The target is a DUF4298 domain-containing protein from Moraxella.

Target sequence: MQERINEIQELYRQWLKLNENSERILDELCQRQKIIKKLLAFYESDYRKFYDAIDGGASVDLTTKGEYSIMSEDALWNVFVEERELYEELEKLISPD

Starting nanobody, numbered sequentially like the target: DVQLVESGGGVVQPGGSLRLSCVASGYTSDILGVGWYRQAPGKEREKVAHIFRNGFTAYADSAKGRFTISRDESKNTVYLQMNSLRPEDTAAYYCRALSLTRYKTYWGQGTLVTVSS

Folding the sequences together gives this model.
């Protein structure tokens, strides 16, 4: 009896620790959606014309802090792919077969 | 949901050409973009080219100057024209569609391309 209670008490303690992060997880998901909407809006409005201007020799500083430039050929595609892949994994967790 | 079916694969000699087709059906108005990927035996799947709904295209370095991605909206079809084929282009080729509103991607079943003498 005591060993089983101790085991369950530890699982409960672990859950309490994880549960403290619930608001942070939700806030991060909301922030991701806000960022993605802005990136999609940029893709629909300015991306193609800015890309064409840069490819044609426009003077733009594309230096980064180590990540790929957003103006690279693949950056927006990869963002949209990886965001969809994240939500596919989240859906599997919430709606297991 | 979107379903994708690839076709146009086959066996061709080095220097030859093939045109792959990716036909989409279902909720096709929700497609943000389509990419062509390939996977050679023993290698990881890699993107070859993509086309966004607004017509923007991009190519992997290995494909530039040889491959052309295009779209026929009336047929819900994306093409990959592959010219100057090399043995290194031998792979299974897959199309991938990005959903705009469903936060999903969809894969076709693949079509095999073999470049050999």
């Amino acid at each position: 009896m005591q060993e089983r209670i101790n085991e369950i008490q530890e699982l409960y303690r672990q859950w309490l620790k994880l549960n403290e992060n619930s608001e942070r997880i939700l806030d991060e998901l909301c922030q991701r959606q806000k960022i993605i909407k802005k990136l999609l809006a940029f893709y629909e409005s300015d991306y193609r014309k800015f890309y064409d201007a840069i490819d044609g020799g426009a003077s733009v500083d594309l230096t980064t802090k180590g990540e790929y430039s957003i103006m690279s050929e693949d950056a927006l595609w990869n963002v949209f792919v990886e965001e969809r892949e994240l939500y596919e994994e989240l859906e599997k967790l919430i709606s297991p077969d | 949901d979107v379903q994708l079916v690839e076709s146009g694969g086959g066996v061709v000699q080095p220097g030859g050409s093939l045109r792959l087709s990716c036909v989409a059906s279902g909720y096709t108005s929700d497609i943000l973009g389509v990419g062509w990927y390939r996977q050679a035996p023993g290698k990881e799947r890699e993107k070859v080219a993509h086309i966004f709904r607004n017509g923007f295209t991009a190519y992997a370095d290995s494909a530039k100057g040889r491959f052309t991605i295009s779209r026929d909206e009336s047929k819900n079809t994306v093409y990959l024209q592959m010219n100057s084929l090399r043995p290194e282009d031998t792979a299974a080729y897959y199309c991938r569609a990005l959903s705009l509103t469903r936060y999903k991607t969809y894969w076709g079943q693949g079509t095999l391309v073999t470049v050999s003498s």

All structures and binding outcomes here are predictions, and none has been checked by experiment.

## Round 1

Q: What does Leu98Tyr/Ser99Lys/Tyr103Phe do to the starting nanobody?

A: It is expected to be a much weaker binder. Originally, CDR3's Leu98 packs against target Trp77 and Val81, Ser99's backbone hydrogen-bonds to target Arg84, and Tyr103 rests on target Tyr87. The variant has no reliable pose, leaving the cause unclear. The starting design remains the current lead.

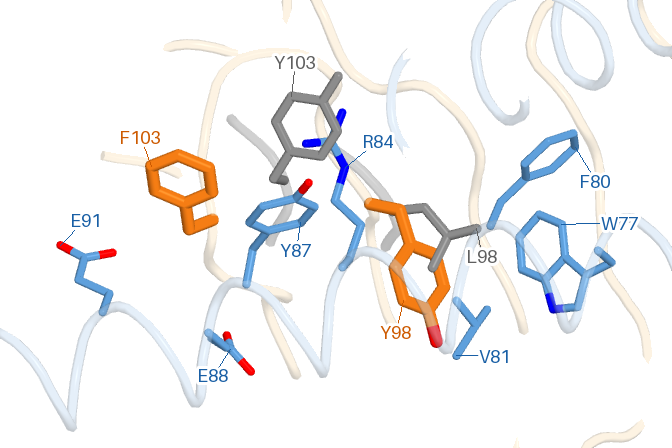
Leu98Tyr and Tyr103Phe near target Trp77, Val81 and Tyr87, with old side chains gray, new ones orange and target residues blue. Throughout, dashed lines are the polar contacts of just the one model drawn; a bond that most other predictions lack is treated as absent in the text.

## Round 2

Q: How does Val34Met/Tyr59Lys/Arg96Leu fare?

A: Weaker binding is expected, and the model cannot place it confidently. The binder's Val34 and Tyr59 only graze the target, but its Arg96 forms a salt bridge with target Glu85. Leucine cannot, which may contribute.

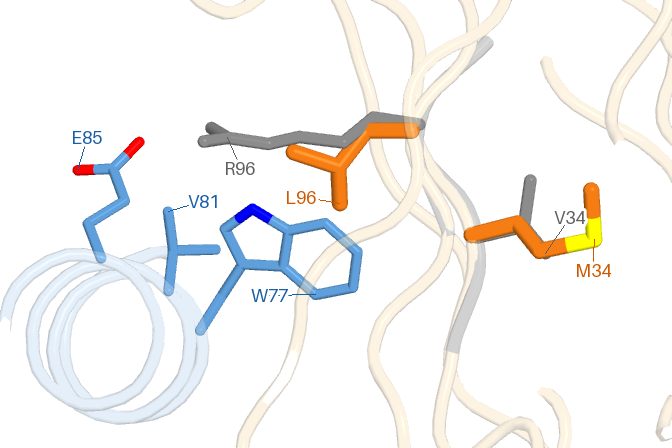
Arg96Leu and Val34Met with target Trp77, Val81 and Glu85.

## Round 3

Q: What follows from Arg53Asp in CDR2?

A: The variant is expected to be a stronger binder and becomes the current lead. Arginine hydrogen-bonds to target Tyr43 through its backbone, whereas aspartate appears to use its side chain, a short acceptor that may suit this spot better.

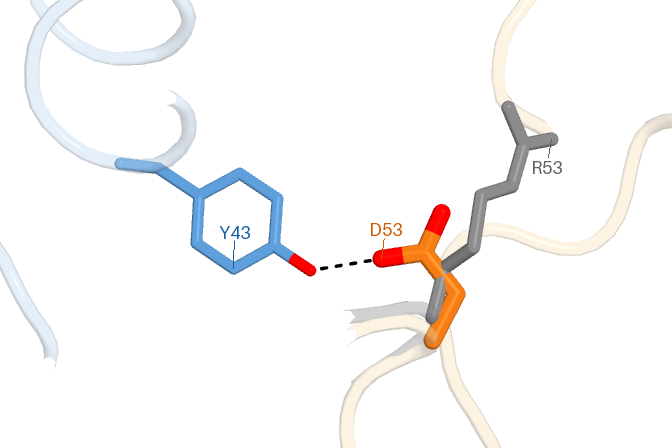
Arg53Asp beside target Tyr43.

## Round 4

Q: What about Thr105Val in CDR3?

A: This is expected to be a weaker binder. Threonine packs against target Arg84 and makes a backbone hydrogen bond to target Glu88, while valine merely brushes them. Their shapes are similar, so the hydroxyl may help position the loop.

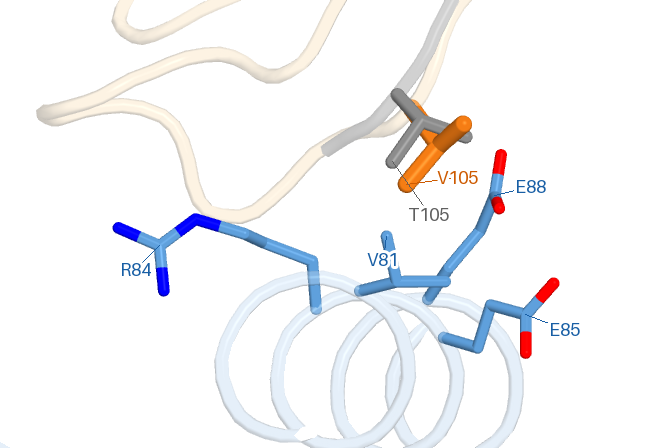
Thr105Val near target Arg84 and Glu88.

## Round 5

Q: How does Leu32Gly/Ile51Leu/Phe52Trp compare with the current lead?

A: Binding is expected to be far weaker, with no dependable pose. The lead's Leu32 and Phe52 both cover target Tyr43 and Phe80, while its Ile51 is peripheral. Removing one hydrophobic side chain and enlarging the other may spoil that fit.

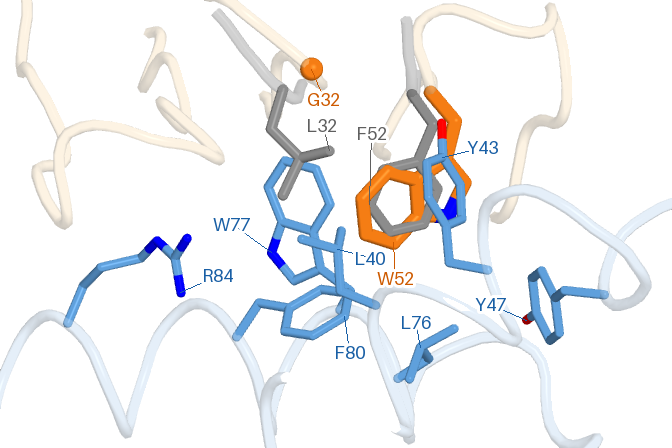
Phe52Trp and Leu32Gly near target Tyr43, Trp77 and Phe80.

## Round 6

Q: What happens with Tyr103Arg in CDR3?

A: Predicted binding stays about the same, and the lead is unchanged. Arginine keeps tyrosine's packing against target Tyr87 and also reaches target Gln33, so an aromatic ring seems unnecessary here.

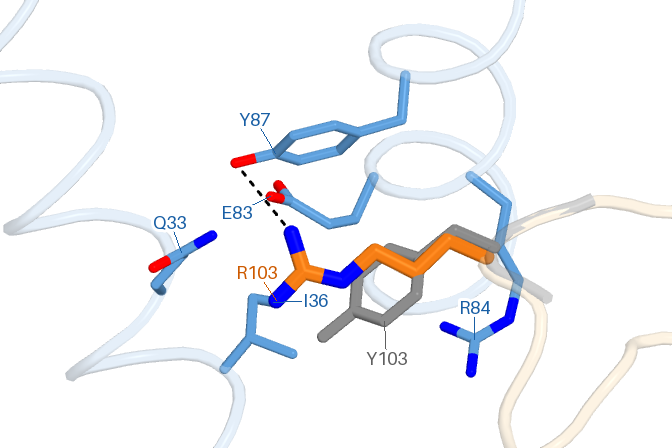
Tyr103Arg near target Gln33 and Tyr87.

## Round 7

Q: Where does Gly35Ser/Leu98Ala/Thr105Val leave the design?

A: A much weaker binder is expected, and its pose is uncertain. The binder's Gly35 scarcely meets target Trp77, but Leu98 packs against it and target Val81, which alanine is probably too short to do. Thr105Val is already unfavorable alone.

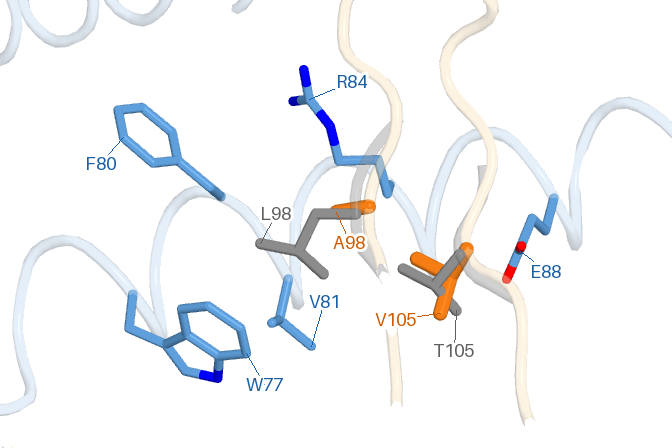
Leu98Ala and Thr105Val, overlaid on the lead's pose, near target Trp77, Val81, Arg84 and Glu88.

## Round 8

Q: What does Phe52Met/Ala58Gly/Leu100Arg do?

A: It yields a design expected to be a stronger binder, now the current lead. In CDR3, Arg100 trades leucine's packing on target Leu40 for a salt bridge with target Glu44. In CDR2, Met52 keeps target Tyr43, Trp77 and Phe80 but loses Leu76, and Gly58 gives up packing on target Glu73.

Binder His50 gains contacts with target Glu73 and Asp74, while binder Lys64 loses its bridge to Glu73. No single substitution can be credited.

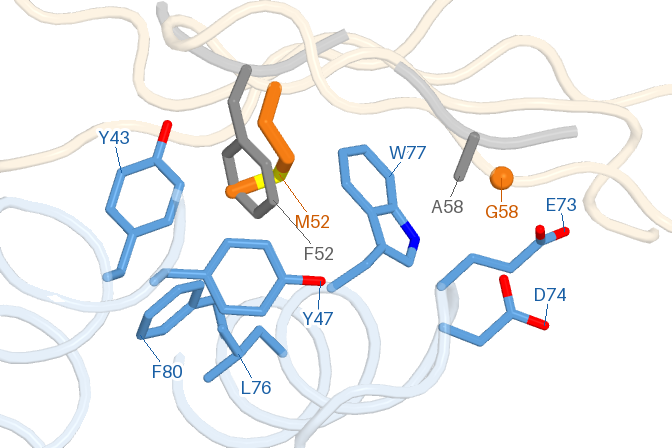
Phe52Met and Ala58Gly near target Tyr43, Glu73, Trp77 and Phe80.

## Round 9

Q: What is the effect of Thr57Trp in CDR2?

A: Expected binding weakens. Threonine and tryptophan both only skim target Glu73, so the contacts do not explain the decline.

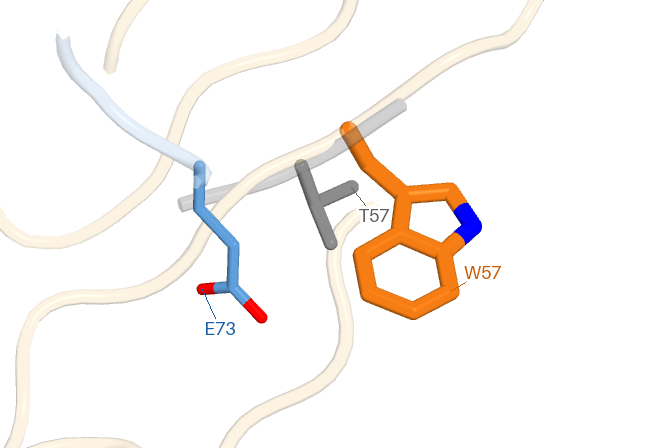
Thr57Trp beside target Glu73.

## Round 10

Q: How does Phe56Tyr/Tyr59Arg/Arg100Lys perform?

A: The model expects a weaker binder. Binder Tyr56 gains a hydrogen bond to target Asp52 but stops packing on target Tyr47. Binder position 59 loses its backbone hydrogen bond to target Glu73. Lys100, though still positive, misses the bridge to target Glu44, perhaps because lysine is shorter.

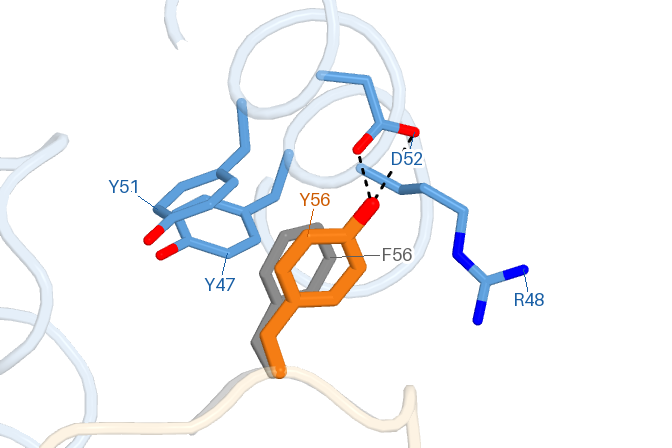
Phe56Tyr among target Tyr47, Arg48, Tyr51 and Asp52.

## Round 11

Q: What comes of Ser99Thr in CDR3?

A: It is expected to bind more weakly. Binder positions 99 and 100 both lose their backbone hydrogen bonds to target Arg84. Other CDR3 contacts shift too, suggesting that the branched side chain reshapes the loop.

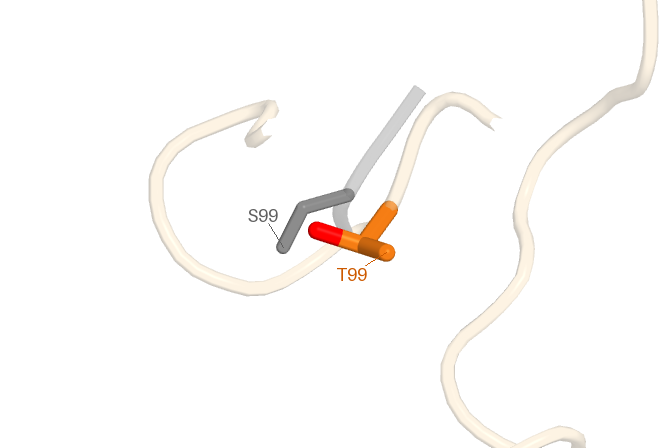
Ser99Thr, with no target residue close enough to draw.

## Round 12

Q: And Leu32Ala/Met52Leu/Phe56Thr?

A: The prediction is a weaker binder. In CDR1, Ala32 loses packing on target Leu40, Tyr43 and Phe80. In CDR2, Leu52 loses target Phe80 and Thr56 loses target Tyr51. Binder Arg100 also drops its polar contacts. Thinner hydrophobic coverage is a plausible cause.

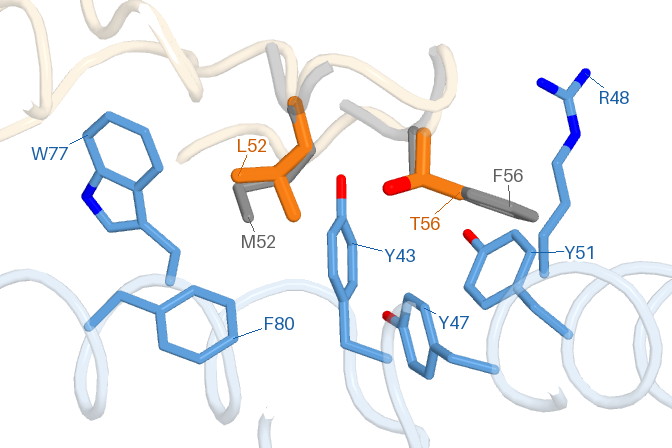
Met52Leu and Phe56Thr near target Tyr43, Tyr51, Trp77 and Phe80.

## Round 13

Q: What does Phe56Leu do in CDR2?

A: The variant is expected to be an equally strong binder, or nearly so, and the lead stays. Leucine packs against target Tyr47, Arg48 and Tyr51 just as phenylalanine does, so a nonaromatic hydrophobe apparently suffices.

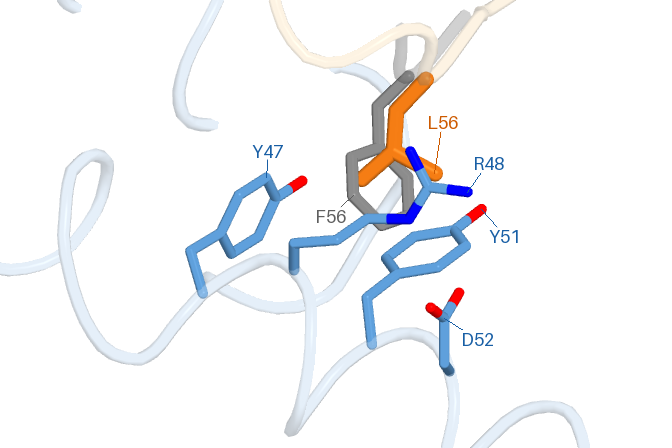
Phe56Leu against target Tyr47, Arg48 and Tyr51.

## Round 14

Q: How does Phe56Trp/Tyr59Thr/Arg100Gly turn out?

A: A weaker binder is expected. Binder Trp56 leaves target Arg48 and Tyr51 for Tyr43, Glu73 and Leu76, and hydrogen-bonds to target Tyr47. Binder Thr59 loses the backbone bond to target Glu73, and Gly100 loses the bonds to target Glu44 and Arg84. These losses may outweigh the new contacts.

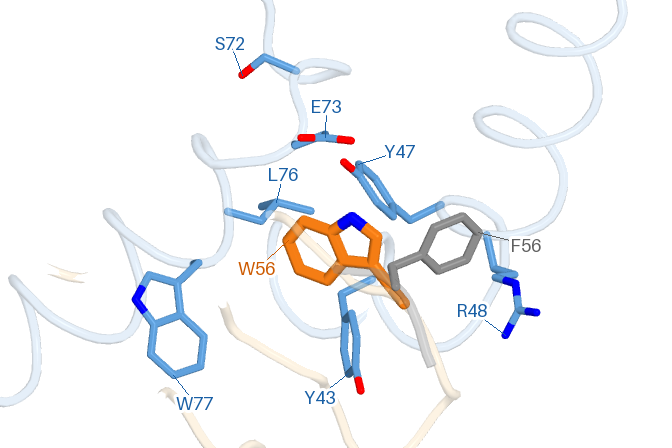
Phe56Trp near target Tyr43, Tyr47, Glu73 and Leu76.

## Round 15

Q: What results from Gly33Ile/Ile51Thr/Tyr59Asp?

A: This one is expected to be a far weaker binder, and no convincing pose emerges. The lead's Gly33 and Ile51 lie at the fringe of target Trp77, and its Tyr59 backbone bonds to target Glu73. Crowding from isoleucine or repulsion between the acids could contribute.

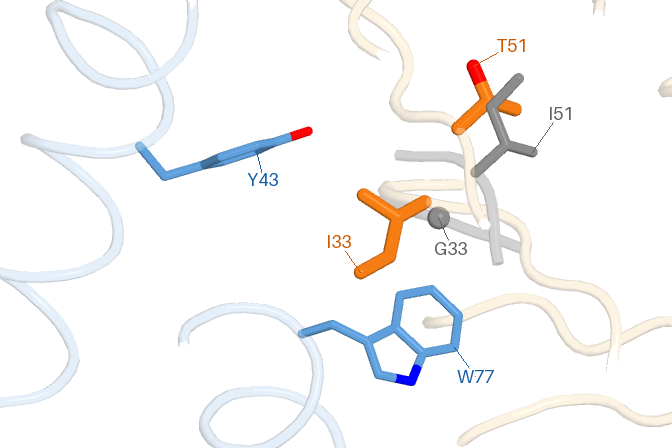
Gly33Ile and Ile51Thr near target Tyr43 and Trp77.

## Round 16

Q: What does Thr28Val/Asn54Gly/Tyr103Arg do?

A: It is expected to be a stronger binder and becomes the current lead. Binder position 28 has no stable target contact either way. Binder Gly54 keeps the backbone hydrogen bonds to target Tyr43 and Arg48 while shedding asparagine's other contacts, and binder Phe56 now packs on Tyr43.

Binder Arg103 preserves tyrosine's contacts with target Gln33 and Tyr87 and was neutral alone earlier. Glycine may ease the CDR2 turn, but its effect is not isolated.

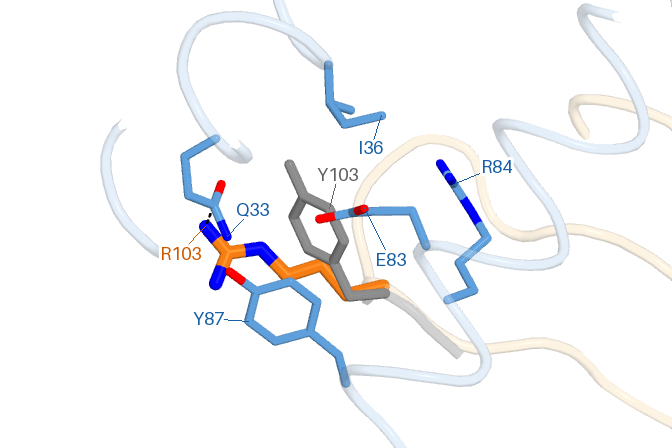
Tyr103Arg with target Gln33 and Tyr87.

## What the predictions favor

The best design carries Thr28Val/Phe52Met/Arg53Asp/Asn54Gly/Ala58Gly/Leu100Arg/Tyr103Arg. It is expected to be a much stronger binder than the start, with a moderately confident predicted interface.

Final sequence: DVQLVESGGGVVQPGGSLRLSCVASGYVSDILGVGWYRQAPGKEREKVAHIMDGGFTGYADSAKGRFTISRDESKNTVYLQMNSLRPEDTAAYYCRALSRTRRKTYWGQGTLVTVSS

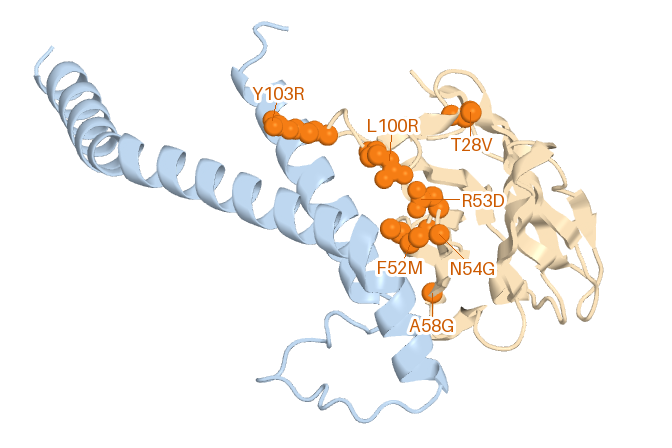
The final complex, with the target pale blue, the binder pale orange and changed side chains as orange spheres.

The predictions favor hydrophobic cover over the target's helical face around Tyr43, Trp77 and Phe80, supplied by binder Leu32, Met52 and Leu98. At binder position 56, phenylalanine or leucine suits target Tyr47 and Tyr51, and at 103, tyrosine or arginine suits target Tyr87.

Around that core, they favor positive binder residues facing target acids: Lys47 with Asp74, Arg96 with Glu85 and Arg100 with Glu44. Binder Asp53 and the Gly54 backbone hydrogen-bond to target Tyr43, while binder Ser99 and Thr105 support backbone bonds to target Arg84 and Glu88.

The binder substitutions to avoid most clearly are Ser99Thr, Thr105Val and Thr57Trp, each unfavorable alone. Shrinking Leu32 or replacing Leu98, Tyr59 or Arg100 also accompanies weaker predicted binding, though only in combinations.